# An antibody Fv against a PaaI family thioesterase

The Fv covers the N-terminal strand of a bacterial PaaI family thioesterase, along with a neighbouring strand, nearby loops and the end of a helix. This surface mixes hydrophobic and charged side chains.

Target: MRLLYLGDGEASFEAFPSRKFYNPQQRTHGGYAAALLDSAMGCAIFSRLGKESNFGTIELKVNFVRGIFAETGRLTCTGKVIHFGRRIQTAEARIIDAAGKLYAHGSGTFMVYNE

Starting Fv: VH: EVQLVESGGGLIQPGGSLRLSCVVSGFSISKRLMSWIRQAPGKGLEWVSVIIAKRLTLYADSVKGRFTISRDSSQNTLYLQMNSLRAEDTAVYYCARLIGENAAWGQGTLVTVSS VL: DIQMTQSPSPLSASVGDRVTITCQASQDISIFLNWYQQKPGKAPKLLIHDATSLKAGVPSRFSGSGSGTDFTFTISSLQPEDIATYYCQQDPSLSYTFGGGTKVEIK

All structures and binding outcomes here come from computation rather than measurement. Numbering is sequential along each chain, and antibody residues are marked heavy or light.

## Light Asp50Asn and Asp91Ser

Asparagine in place of light Asp50, with serine in place of light Asp91, is predicted to weaken binding greatly. In the starting design both aspartates form salt bridges with target Arg2, and light Asp50 also pairs with target Arg74. The variant has no reliable pose, plausibly because these arginines lose their countercharges.

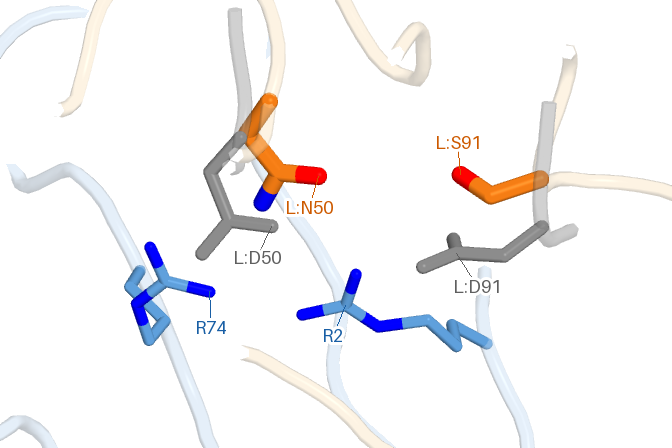
Light Asp50Asn and Asp91Ser overlaid on the earlier pose, with old side chains gray, new ones orange, and target Arg2 and Arg74 blue. In every panel, a dashed line is a polar contact in that particular model; only those that persist from model to model count as bonds in the text.

## Light Ile31Val and Asp91Phe

Valine in place of light Ile31 and phenylalanine in place of light Asp91 give a far poorer predicted binder. The original residues contact target Phe16 and Arg2, respectively, and the new contacts are uncertain. Losing the salt bridge seems the likelier cause, though neither substitution is tested alone.

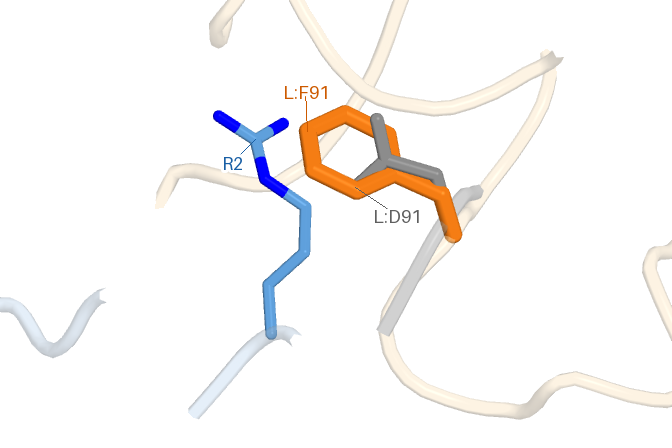
Light Asp91Phe overlaid on the earlier pose, beside target Arg2.

## Heavy Leu33Trp and Gly100Ser

With tryptophan in place of heavy Leu33 and serine in place of heavy Gly100, predicted binding weakens sharply. The leucine rests against target Leu3, and the glycine grazes target Arg2. Both replacements are larger and may crowd the strand, but no dependable pose confirms this.

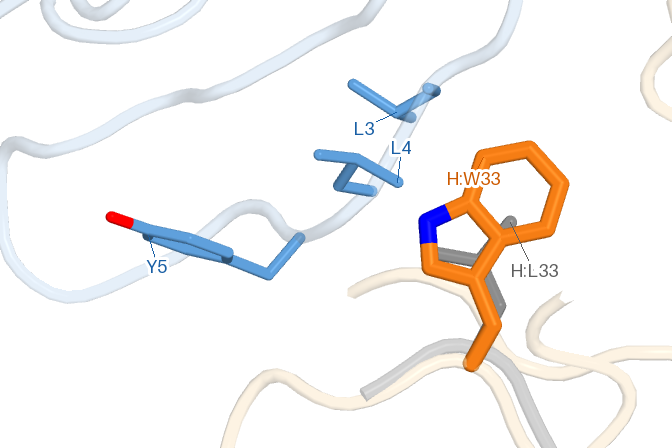
Heavy Leu33Trp overlaid on the earlier pose, beside target Leu3, Leu4 and Tyr5.

## Heavy Leu56Ile and light Ser30Arg

Isoleucine in place of heavy Leu56 and arginine in place of light Ser30 make a much poorer predicted binder. The original residues only brush target Phe46 and Phe16, respectively, and the variant cannot be placed reliably. Such faint contacts do not explain the loss.

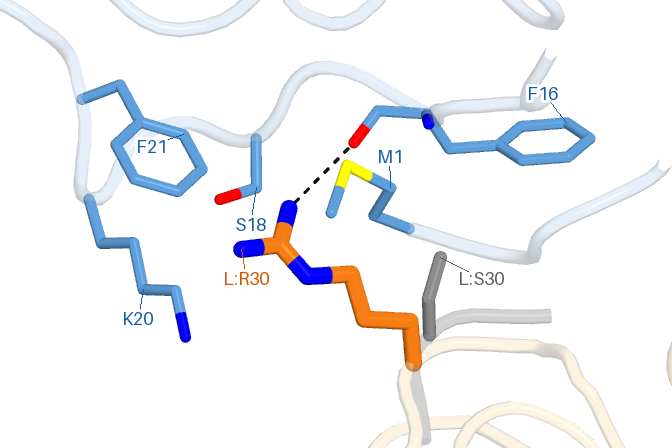
Light Ser30Arg near target Phe16, Ser18 and Lys20.

## Heavy Arg55His, light Ile31Met and Asp50Leu

Histidine in place of heavy Arg55, methionine in place of light Ile31 and leucine in place of light Asp50 leave predicted binding about the same. Heavy position 55 stays peripheral, and the methionine keeps the contact with target Phe16. The leucine trades two salt bridges for packing against target Phe16 and Arg74, so nonpolar contact may compensate for charge here. The starting design remains the best design so far.

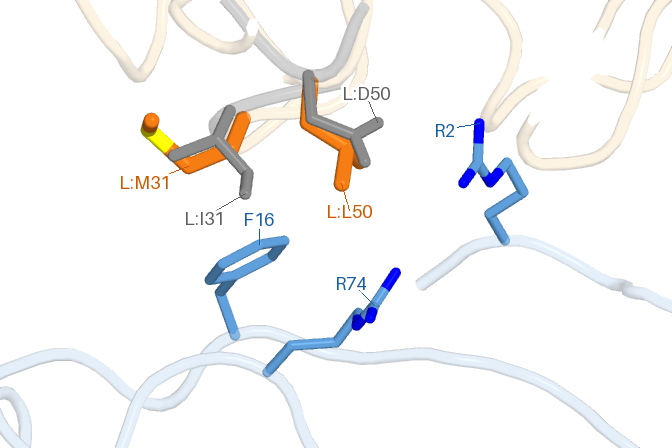
Light Asp50Leu and Ile31Met with target Arg2, Phe16 and Arg74.

## Light Phe32Leu and Asp91Gly

Leucine in place of light Phe32, with glycine in place of light Asp91, is predicted to weaken binding. The phenylalanine covers target Met1, Arg2, Glu14 and Ala15. The new pose is uncertain, but both substitutions probably take support away from target Arg2.

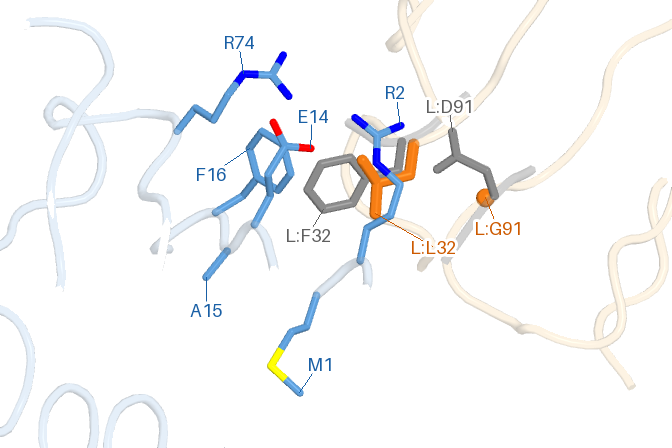
Light Phe32Leu and Asp91Gly with target Met1, Arg2, Glu14 and Ala15.

## Heavy Arg32Tyr and light Phe32Leu

The variant with tyrosine in place of heavy Arg32 and leucine in place of light Phe32 is a far poorer predicted binder. No trustworthy pose emerges. Since the arginine only skims target Tyr5, suspicion falls on losing the well-packed phenylalanine, although the tyrosine may contribute.

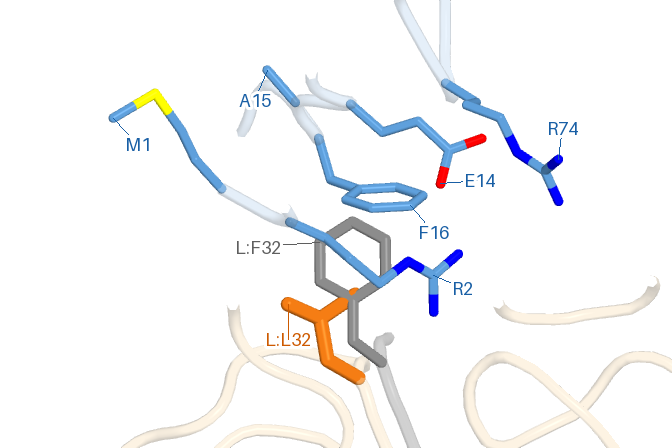
Light Phe32Leu with target Met1, Arg2, Glu14 and Ala15.

## Heavy Ser30Lys and Ala53Ile

Lysine in place of heavy Ser30 and isoleucine in place of heavy Ala53 are predicted to strengthen binding. Where the serine has no lasting contact, the lysine forms a salt bridge with target Asp8. The alanine hardly reaches target Leu6, whereas the isoleucine packs against both Leu6 and Phe46. Heavy Arg55 also gains a hydrogen bond to the backbone of target Phe46. Either the charge pair or the fuller packing could be responsible, and both substitutions are carried forward.

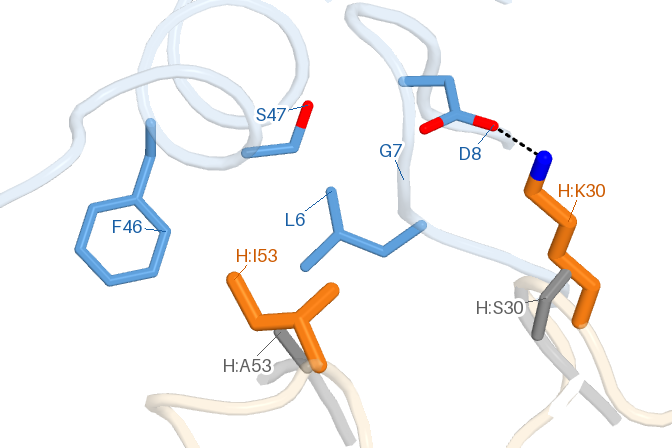
Heavy Ala53Ile and Ser30Lys with target Leu6, Asp8 and Phe46.

## Heavy Leu33Met and Ile99Pro, light Asp50Phe

Methionine in place of heavy Leu33, proline in place of heavy Ile99 and phenylalanine in place of light Asp50 greatly weaken predicted binding. The original residues engage target Leu3 and Arg2, and the new arrangement is unresolved. Proline may distort the third heavy-chain binding loop, but its effect cannot be separated from the others.

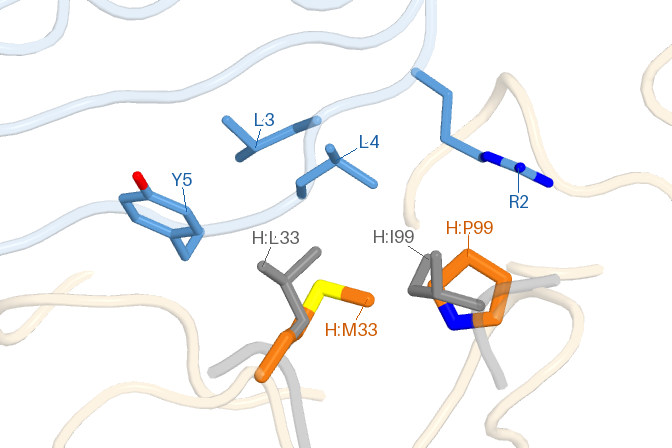
Heavy Leu33Met and Ile99Pro overlaid on the earlier pose, beside target Arg2 through Tyr5.

## Light Asp28Ser, Phe32Val and Pro92Tyr

Serine in place of light Asp28, valine in place of light Phe32 and tyrosine in place of light Pro92 yield a poorer predicted binder. The salt bridge from light Asp28 to target Lys20 disappears. The valine reaches target Arg2 and Phe16 but loses Met1 and Ala15, and the tyrosine adds little. Heavy Arg55 also loses its hydrogen bonds to the target backbone, so the cost may be spread across both chains.

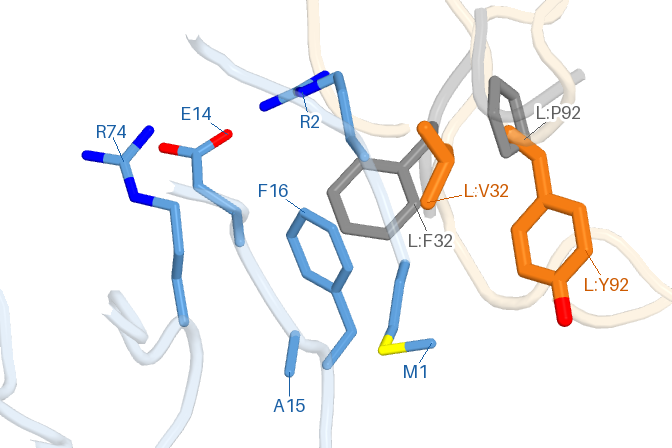
Light Phe32Val and Pro92Tyr with target Met1, Arg2, Ala15 and Phe16.

## Heavy Arg55Phe and Leu56Tyr, light Asp91Phe

With phenylalanine in place of both heavy Arg55 and light Asp91, and tyrosine in place of heavy Leu56, predicted binding falls steeply. In the best design so far, the arginine hydrogen-bonds to the backbone of target Phe46 and Leu49, and the leucine lies against that Phe46. The new pose is unclear, but phenylalanine side chains can supply neither those bonds nor the salt bridge to target Arg2.

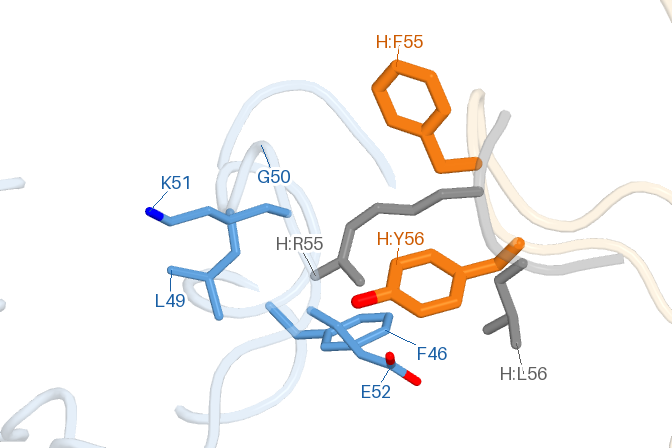
Heavy Arg55Phe and Leu56Tyr overlaid on the earlier pose, beside target Phe46, Leu49 and Lys51.

## Heavy Arg32Leu, light Asp28Tyr and Asp50Tyr

Leucine in place of heavy Arg32, with tyrosine in place of both light Asp28 and light Asp50, is predicted to weaken binding. The leucine makes only glancing contact. Light Tyr28 leans on target Lys20, while light Tyr50 hydrogen-bonds to target Arg2 and Glu14 and packs against Phe16. These contacts apparently fail to repay the lost salt bridges.

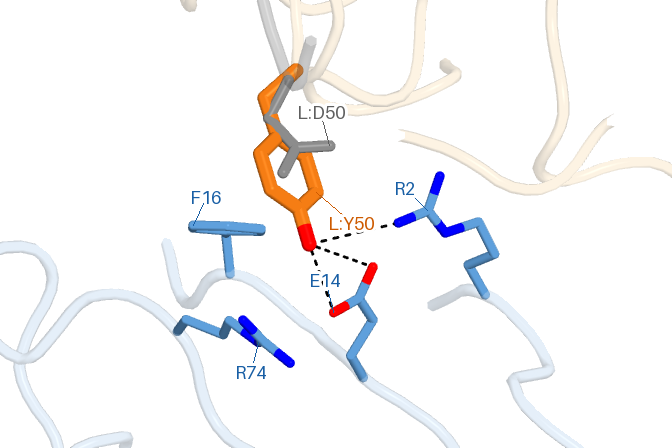
Light Asp50Tyr with target Arg2, Glu14, Phe16 and Arg74.

## Heavy Lys30Asn and Lys31Glu, light Asp28Asn

Asparagine in place of both heavy Lys30 and light Asp28, plus glutamate in place of heavy Lys31, makes a much poorer predicted binder. Target Asp8, Lys20 and Glu10 all lose their salt-bridge partners, and no convincing pose remains. The glutamate may also be repelled by the target's acidic pair.

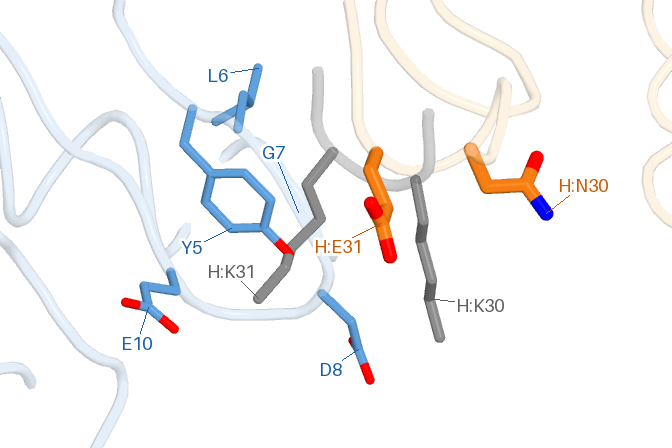
Heavy Lys31Glu and Lys30Asn with target Leu6, Asp8 and Glu10.

## Heavy Arg55Gln and light Asp50Ser

Glutamine in place of heavy Arg55 and serine in place of light Asp50 weaken predicted binding. The glutamine still touches target Phe46 and Lys51 but loses the backbone hydrogen bonds. The serine meets target Arg2 and Arg74 through hydrogen bonds instead of salt bridges. Neutral polar groups seem to be incomplete substitutes at one or both sites.

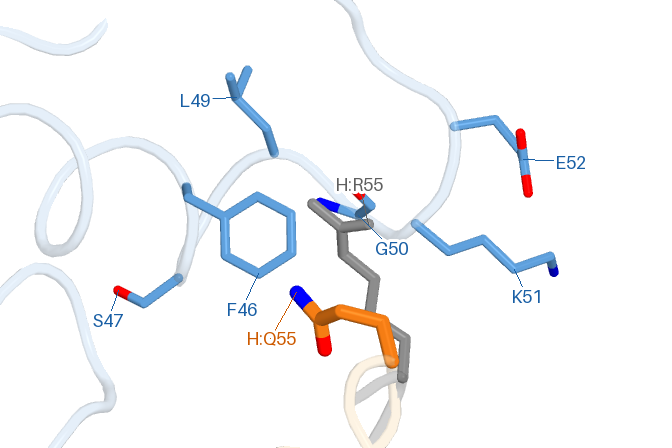
Heavy Arg55Gln with target Phe46, Leu49 and Lys51.

## Heavy Arg32Leu and Thr57Ser, light Ile31Pro

Leucine in place of heavy Arg32, serine in place of heavy Thr57 and proline in place of light Ile31 give a better predicted binder. Their own contacts hardly explain why: the leucine remains marginal, the serine has no stable partner, and the proline keeps the contact with target Phe16.

Elsewhere, target Arg74 switches its salt bridge from light Asp50 to heavy Glu101, and light Phe32 and Asp50 close in on target Phe16. Heavy Ile52 releases target Leu6, and light Phe32 releases target Ala15. The gain may come from this resettling, and all three substitutions are kept.

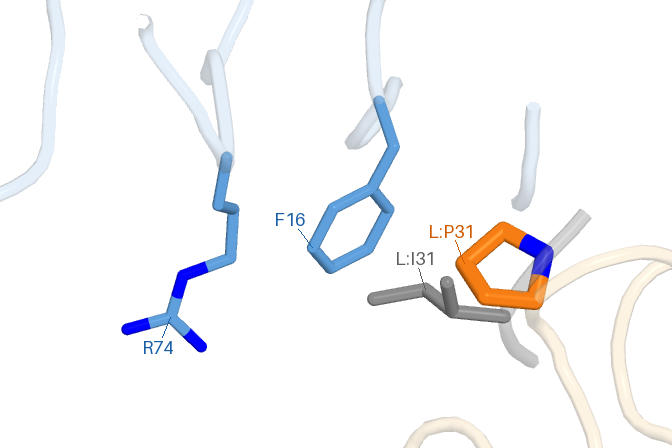
Light Ile31Pro with target Phe16 and Arg74.

## Heavy Lys31Tyr and Arg55Tyr

Tyrosine in place of both heavy Lys31 and heavy Arg55 is predicted to weaken binding. Heavy Tyr31 keeps the main-chain hydrogen bond to target Leu6 but loses the salt bridge to Glu10, while heavy Tyr55 makes no lasting contact. Heavy Lys30 also parts from target Asp8. The rings appear unable to replace these polar interactions, and neither is kept.

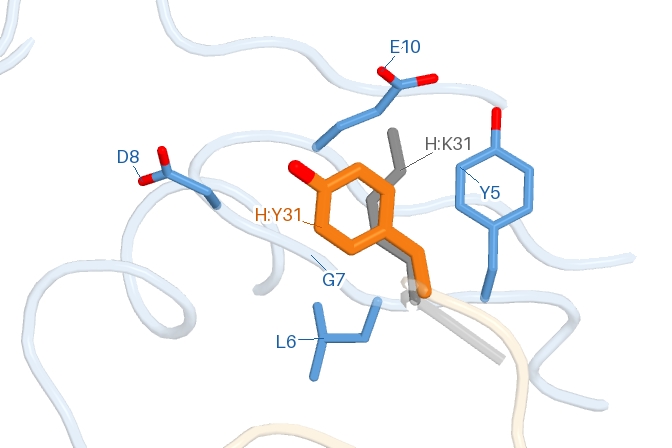
Heavy Lys31Tyr with target Tyr5, Leu6, Gly7 and Glu10.

## What this target wants from a binder

The best design overall carries heavy Lys30, Leu32, Ile53 and Ser57 with light Pro31, and is a far better predicted binder than the start. Its modelled interface is moderately confident.

Final Fv: VH: EVQLVESGGGLIQPGGSLRLSCVVSGFSIKKLLMSWIRQAPGKGLEWVSVIIIKRLSLYADSVKGRFTISRDSSQNTLYLQMNSLRAEDTAVYYCARLIGENAAWGQGTLVTVSS VL: DIQMTQSPSPLSASVGDRVTITCQASQDISPFLNWYQQKPGKAPKLLIHDATSLKAGVPSRFSGSGSGTDFTFTISSLQPEDIATYYCQQDPSLSYTFGGGTKVEIK

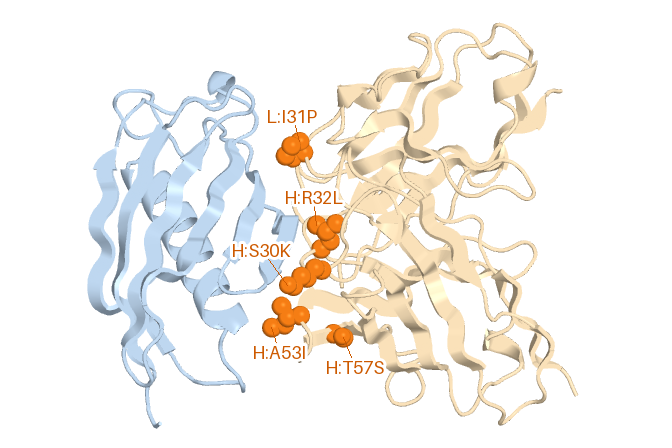
The final complex, with the target pale blue, the binder pale orange and side chains that differ from the start as orange spheres.

On the light chain, the predictions favor aspartate at 91 and phenylalanine at 32 around target Arg2, an acid at 28 facing target Lys20, and a nonpolar residue at 31 against target Phe16. Light Asp50 also pairs with target Arg2, although leucine is tolerated there in one combination.

On the heavy chain, they favor lysines at 30 and 31 opposite target Asp8 and Glu10, and arginine at 55 to bond with the backbone at the helix end. Aliphatic residues at heavy 33, 53, 56 and 99 cover the target's first strand and Phe46, while heavy Glu101 pairs with target Arg74.

The predictions disfavor removing the charge at light 28 or 91, shrinking light Phe32, and putting aromatic rings at heavy 31, 33 or 55. Because every variant combines substitutions, each single-position preference remains an inference.